# Side-chain preferences of a nanobody against archaeal elongation factor 1-beta

## The starting interface

The starting design is a 119-residue nanobody modelled against the strands and neighbouring loops of elongation factor 1-beta from an unclassified Candidatus Micrarchaeota. All structures and binding outcomes here are predictions, with no experimental measurements behind them.

Target sequence: MADVAITFKVLPQGIEEFESVKSEIAKMNPHSIGEEPIAFGFKAVRVTFVMGDEGGVDELEQKLGAITGVSSVDTVSVGRIN

Starting binder: QLQLVESGGGLVQPGGSLRLSCEASGSTSRIVLFAWYRQAPGKQRELVAWITRKGKSNYADSVKGRFTISRDNAKNTVYLQMNSLRPEDTAIYYCAAVYMERGRYLTHWGKGTPVTVSS

Numbering is sequential along each chain and follows no antibody scheme.

Target F40 sits among binder L33, A35, Y37, V98 and W109, while target F42 meets binder L33 and W50. Binder V32 rests on target L11. In CDR2, T52, K54 and K56 face a polar area that includes target Q13, E17 and S71. In CDR3, M100, G103 and Y105 gather around target K9.

Each mutant is made from the best design so far and compared with it.

## CDR3 and the strand face around target I38

The edit L106->Q changes a CDR3 leucine that has no consistent contact with the target. One would expect this mutant to bind about as tightly as the starting design, which is retained. The glutamine finds no stable partner either, which probably explains why the added polarity matters little.

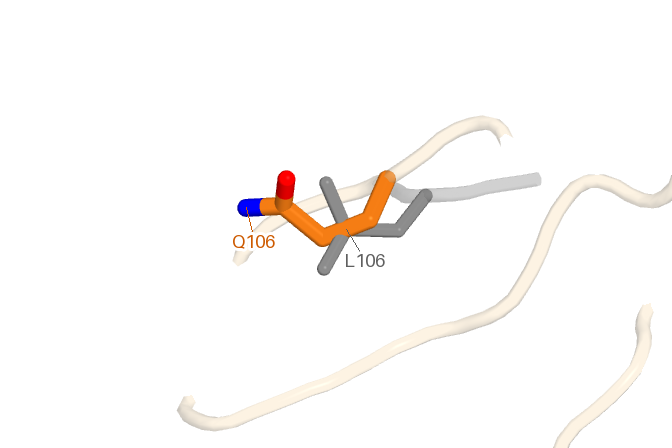
The L106->Q site, with the old side chain in gray and the new one in orange; target residues, blue in close-ups, are too distant to appear here. In every panel, a dashed line is a polar contact in that particular model; the text goes by what most predictions agree on, which may be fewer bonds.

Y105->K replaces a tyrosine that lies against target K9, I38 and A44. In the model, this renders the binder far less sticky toward the target, and the edit is dropped. No reliable bound arrangement emerges. Plausibly, a flexible, charged chain cannot cover this largely nonpolar patch as a flat ring does.

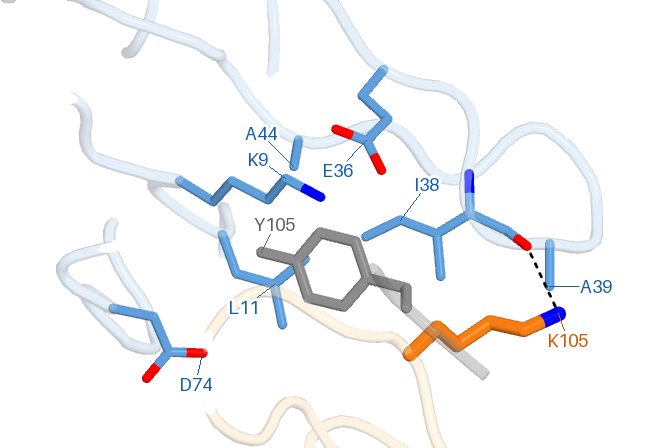
Y105->K beside target K9, L11, E36, I38 and A44.

W50->P/Y105->K combines the same lysine with a change to the CDR2 tryptophan that contacts target F42. The predicted reading is a large loss in affinity, and neither edit is kept. The binder cannot be placed with confidence. Proline removes an aromatic surface and may distort the backbone, but Y105->K is so damaging alone that the cost of W50->P is unknown.

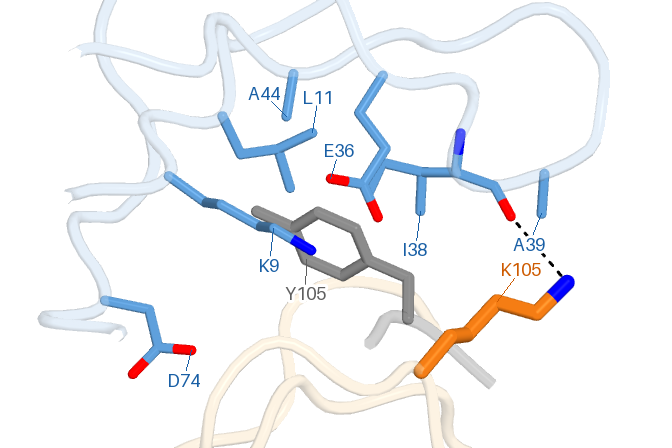
The Y105->K edit of W50->P/Y105->K, near target K9, I38 and A44.

W50->Y/Y105->P again alters the rings that meet target F42 and the target K9, I38 and A44 patch. Relative to the best design so far, the pair greatly weakens the modelled association and is set aside. There is no trustworthy complex to inspect. Position 50 stays aromatic, whereas proline at 105 removes the aromatic ring and constrains the loop, making it the likelier, though unproven, cause.

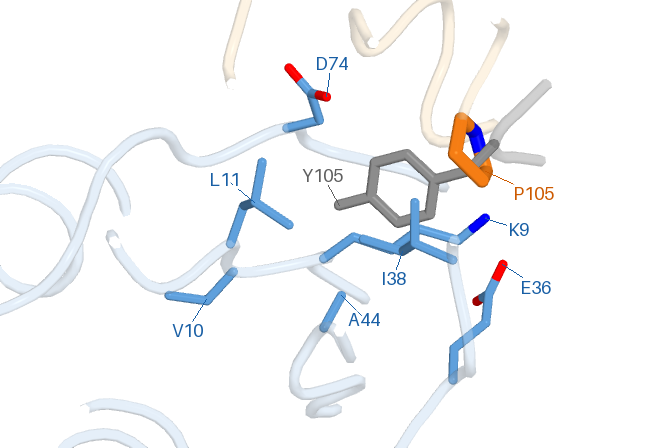
The Y105->P edit of W50->Y/Y105->P, near target K9, L11, I38 and A44.

## The strand from target S71 to V76

R53->L changes a CDR2 arginine that only grazes target S71, S72 and D74. Predicted affinity improves over the starting design, and the edit is carried forward. The leucine brushes target S71 and S72 and no longer reaches D74. These marginal contacts do not explain the gain, although a long, charged side chain with no firm partner may be a liability at the rim.

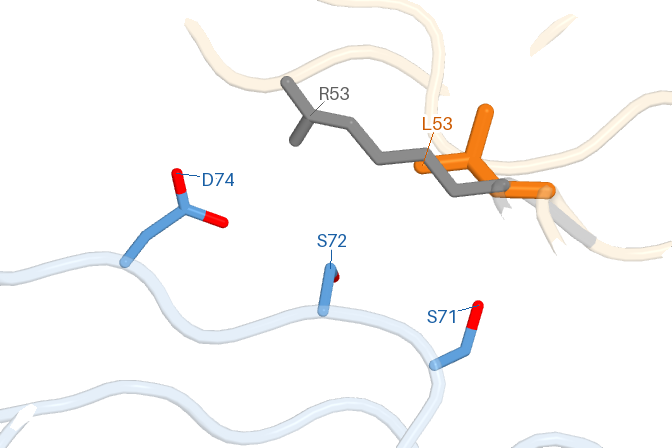
R53->L next to target S71, S72 and D74.

G103->F adds a side chain to a CDR3 glycine whose backbone hydrogen-bonds to target K9. This pushes computed binding downward, so glycine stays. The hydrogen bond survives, and the new ring rests on target V76. Glycine can adopt backbone angles that are costly for other residues, so strain in the loop may outweigh the added contact.

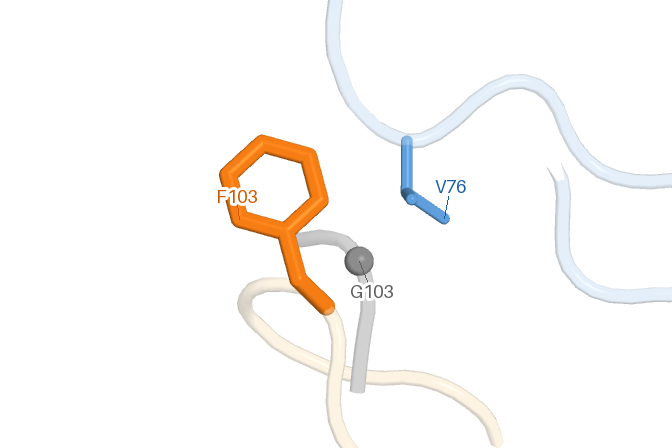
G103->F with target V76.

M100->R replaces a methionine that, in the best design so far, lies against target K9 and D74. The mutant is expected to bind more weakly and is not kept. Arginine still touches target D74, without a salt bridge, but loses K9, and binder Y105 loses target A44. Methionine's slim, uncharged chain probably fits this space better, even with an acidic residue nearby.

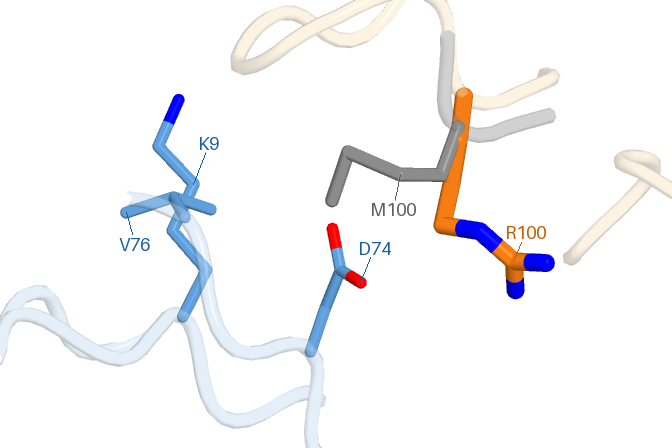
M100->R among target K9, D74 and V76.

## The patch at target I38 and the F40 loop

Y105->E puts an acid in place of the ring covering target K9, I38 and A44. The modelled binder becomes far less sticky, and the edit is discarded. No dependable binding geometry is found. Glutamate could in principle pair with target K9, but this apparently cannot replace the ring's packing, and nearby target E36 may repel it.

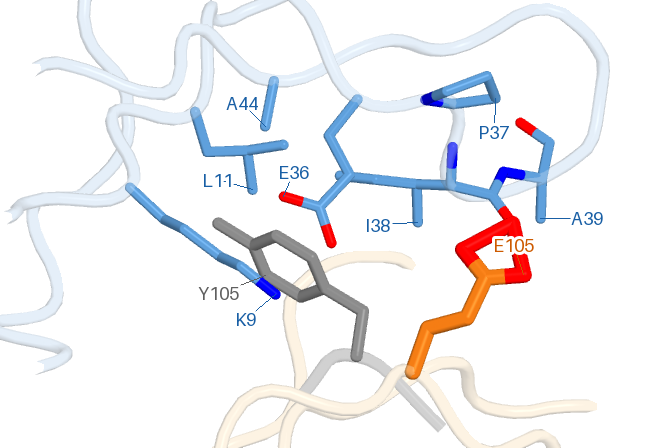
Y105->E beside target K9, E36, I38 and A44.

Y105->F removes only the hydroxyl from the tyrosine on that same patch. The prediction reads as a loss in affinity, milder than with lysine or glutamate, and tyrosine stays. Phenylalanine keeps target I38 and A44 and picks up L11 and E36, but loses K9. Binder K54 also loses its hydrogen bond to the target V70 backbone. The ring appears to supply much of the fit, while the hydroxyl may help position it.

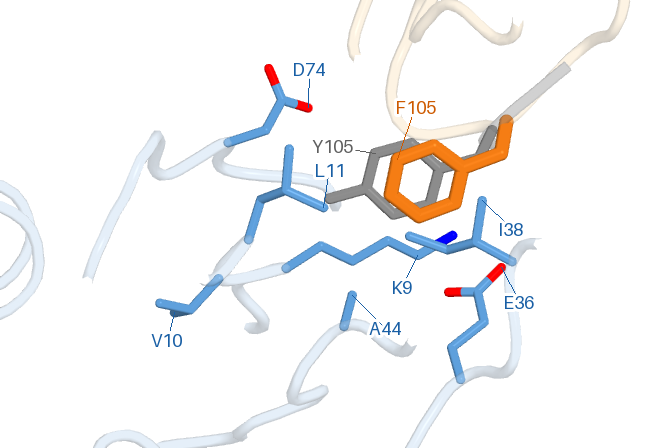
Y105->F with target K9, L11, E36, I38 and A44.

A35->T/L53->F enlarges both an alanine that contacts target F40 and the leucine that skims target S71 and S72. Relative to the best design so far, the computed association is essentially unaltered, and the pair is not adopted. Threonine maintains the contact with target F40, and phenylalanine only grazes target S71. Both positions seem to have some tolerance, although opposing effects could be cancelling.

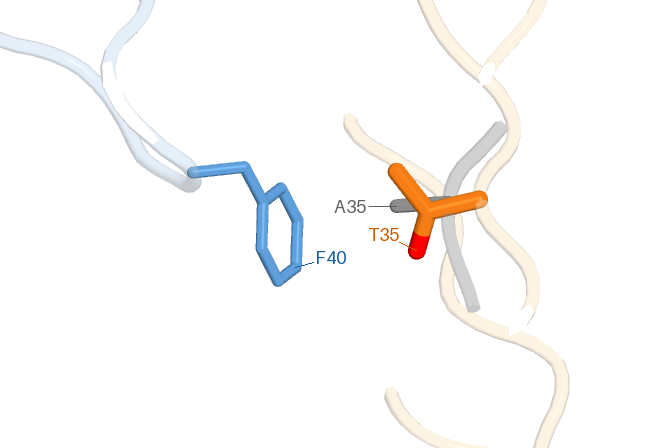
The A35->T edit of A35->T/L53->F, with target F40.

## CDR2 at target Q13 and E17

K56->L/Y105->H changes a lysine that touches target Q13 and forms a salt bridge with target E17, along with the tyrosine over target K9, I38 and A44. Predicted affinity is greatly diminished, and both edits are dropped. The model gives no credible placement. Leucine cannot form the salt bridge, and histidine is smaller and more polar than tyrosine, so either edit or both could be responsible.

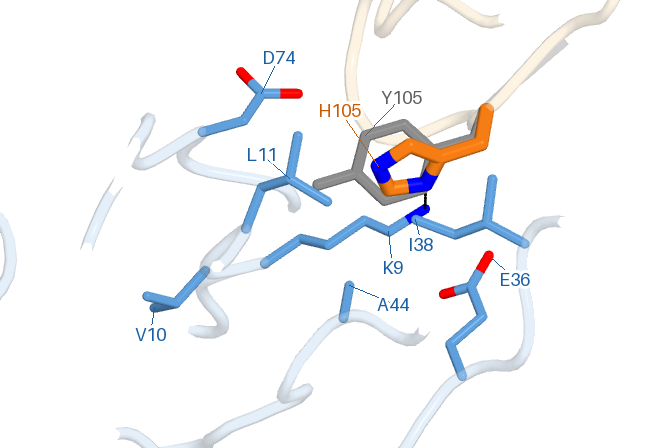
The Y105->H edit of K56->L/Y105->H, near target K9, I38 and A44.

K56->R exchanges that same partner of target Q13 and E17 for another basic residue. The edit pushes predicted binding upward and joins R53->L in the best design so far. Arginine keeps both the contact and the salt bridge, so no new partner accounts for the gain. Its longer reach and broad guanidinium group may meet the carboxylate with better geometry.

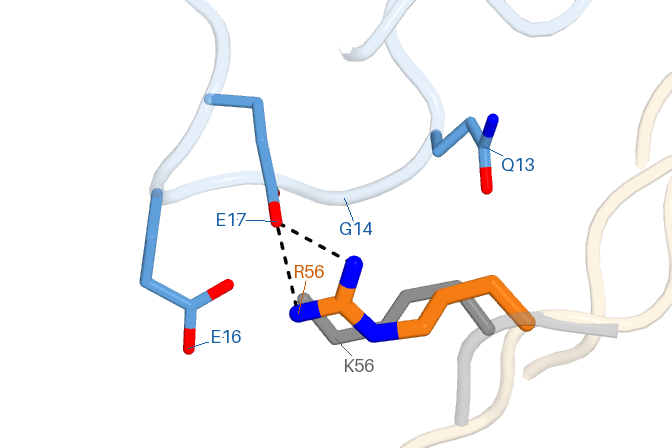
K56->R beside target Q13, G14, E16 and E17.

## CDR1 at target L11, F40 and F42

L33->I moves the branch point of a CDR1 side chain that contacts target F40 and F42. One would expect this mutant to bind more tightly than the best design so far, and it is carried forward. Isoleucine retains both phenylalanines and also reaches target L11. Because the two residues are isomers, the benefit probably comes from a closer match in shape to this hydrophobic surface.

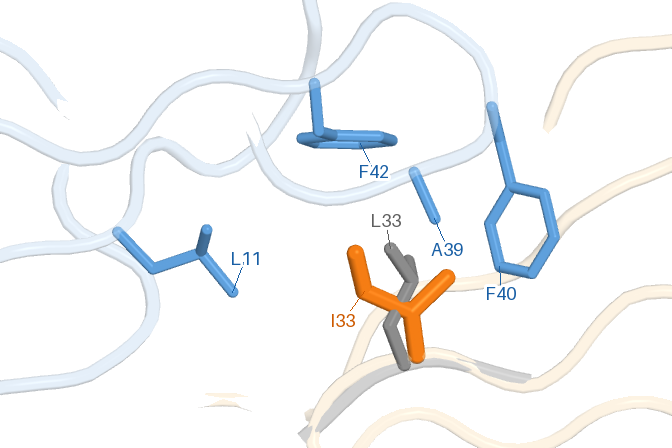
L33->I among target L11, A39, F40 and F42.

I33->Y places an aromatic ring where isoleucine meets target L11, F40 and F42. In the model, the binder turns far less sticky, so isoleucine remains. Tyrosine keeps target L11 and F42 and hydrogen-bonds to the target P12 backbone, but loses F40. Elsewhere, binder W50, T52 and M100 lose target I15, F42 and V76, respectively, while binder T52 gains target Q13 and binder Y105 gains target L11. Such widespread changes suggest that the ring is too bulky and shifts how the whole binder sits.

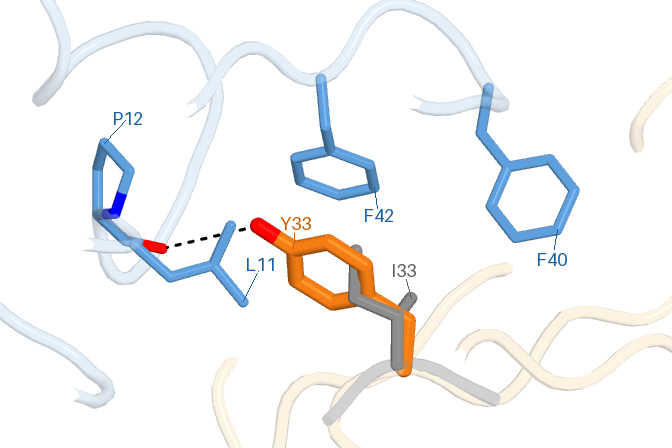
I33->Y with target L11, P12, F40 and F42.

## Around target E17, K9 and D74

R56->Y/Y105->R swaps the residue types at two sites: the arginine engaging target Q13 and E17, and the tyrosine on target K9, I38 and A44. The computed result points to a large loss in affinity, and the swap is rejected. No bound structure can be assigned reliably. The mutant gives up a salt bridge and introduces a positive charge near target K9 in place of a ring. Both changes could hurt, and their effects cannot be separated.

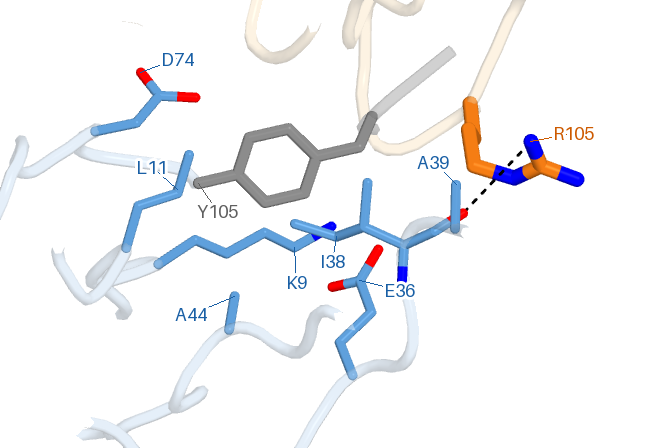
The Y105->R edit of R56->Y/Y105->R, near target K9, E36, I38 and A44.

V32->D/R104->E introduces acids at a CDR1 valine resting on target L11 and a CDR3 arginine in slight contact with target K9. Relative to the best design so far, the pair strengthens the predicted association, and both edits are kept. Binder D32 still contacts target L11 and adds a hydrogen bond to target S72, while binder E104 forms a salt bridge with target K9. Each acid also lies near a like charge, target D74 and E36, respectively. The new polar interactions presumably outweigh that repulsion, but neither edit can be credited alone.

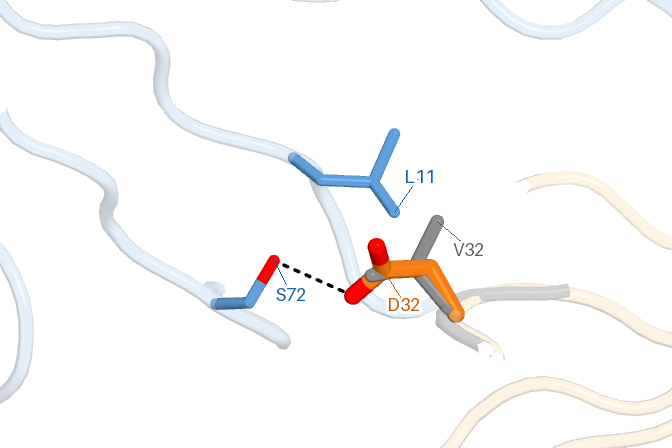
The V32->D edit of V32->D/R104->E, with target L11 and S72.

M100->Y replaces the methionine that now spans target K9, D74 and V76. Modelled affinity is diminished, and methionine is retained. Of these partners, tyrosine keeps only D74. Binder Y105 gains target L11, and binder D32 is no longer close to target D74, but these changes evidently do not compensate. As with arginine, the likely problem is a larger side chain that cannot follow the surface as methionine does.

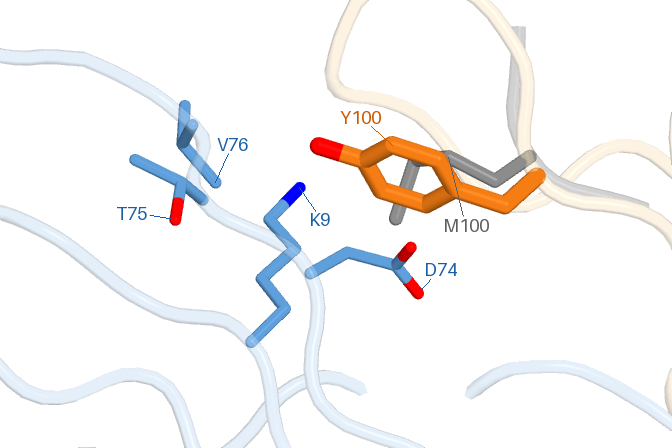
M100->Y among target K9, D74, T75 and V76.

## The complete interface

The best design overall carries V32->D/L33->I/R53->L/K56->R/R104->E and is predicted to bind far better than the starting design.

Final binder: QLQLVESGGGLVQPGGSLRLSCEASGSTSRIDIFAWYRQAPGKQRELVAWITLKGRSNYADSVKGRFTISRDNAKNTVYLQMNSLRPEDTAIYYCAAVYMERGEYLTHWGKGTPVTVSS

Its interface is modelled with confidence. Beyond the edited positions, binder R30 forms a salt bridge with target D74, and binder T52 and K54 hydrogen-bond to the backbone of target Q13 and V70, respectively.

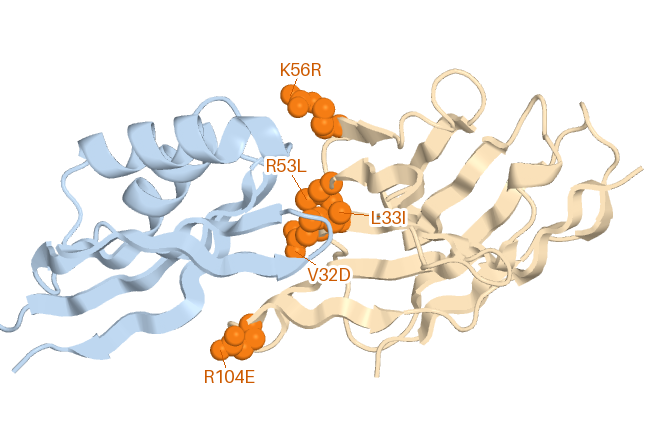
The whole final complex, with the target in pale blue, the binder in pale orange and the side chains that differ from the start as orange spheres.

## What the target wants from a binder

The predictions favor a closely fitted hydrophobic centre. Binder I33, A35, Y37, A96, V98, T107 and W109 surround target F40, and binder W50 covers target F42, although most of these positions are not tested individually. Binder position 33 does best with a medium-sized aliphatic side chain, isoleucine ahead of leucine.

In CDR3, they favor tyrosine at 105, flexible methionine at 100 and glycine at 103. Every mutant lacking Y105 fares worse, and only the one with phenylalanine retains a credible complex. At the rim, the preferred binder has arginine at 56 facing target E17, an uncharged residue such as leucine at 53, and acids at 32 and 104, taken together, facing target S72 and K9. Binder position 106 accepts leucine or glutamine.

The changes to avoid are charge or proline at binder position 105, tyrosine at 33, arginine or tyrosine at 100, and phenylalanine at 103. In these models, a contact gained through extra bulk does not appear to repay disturbing the existing fit.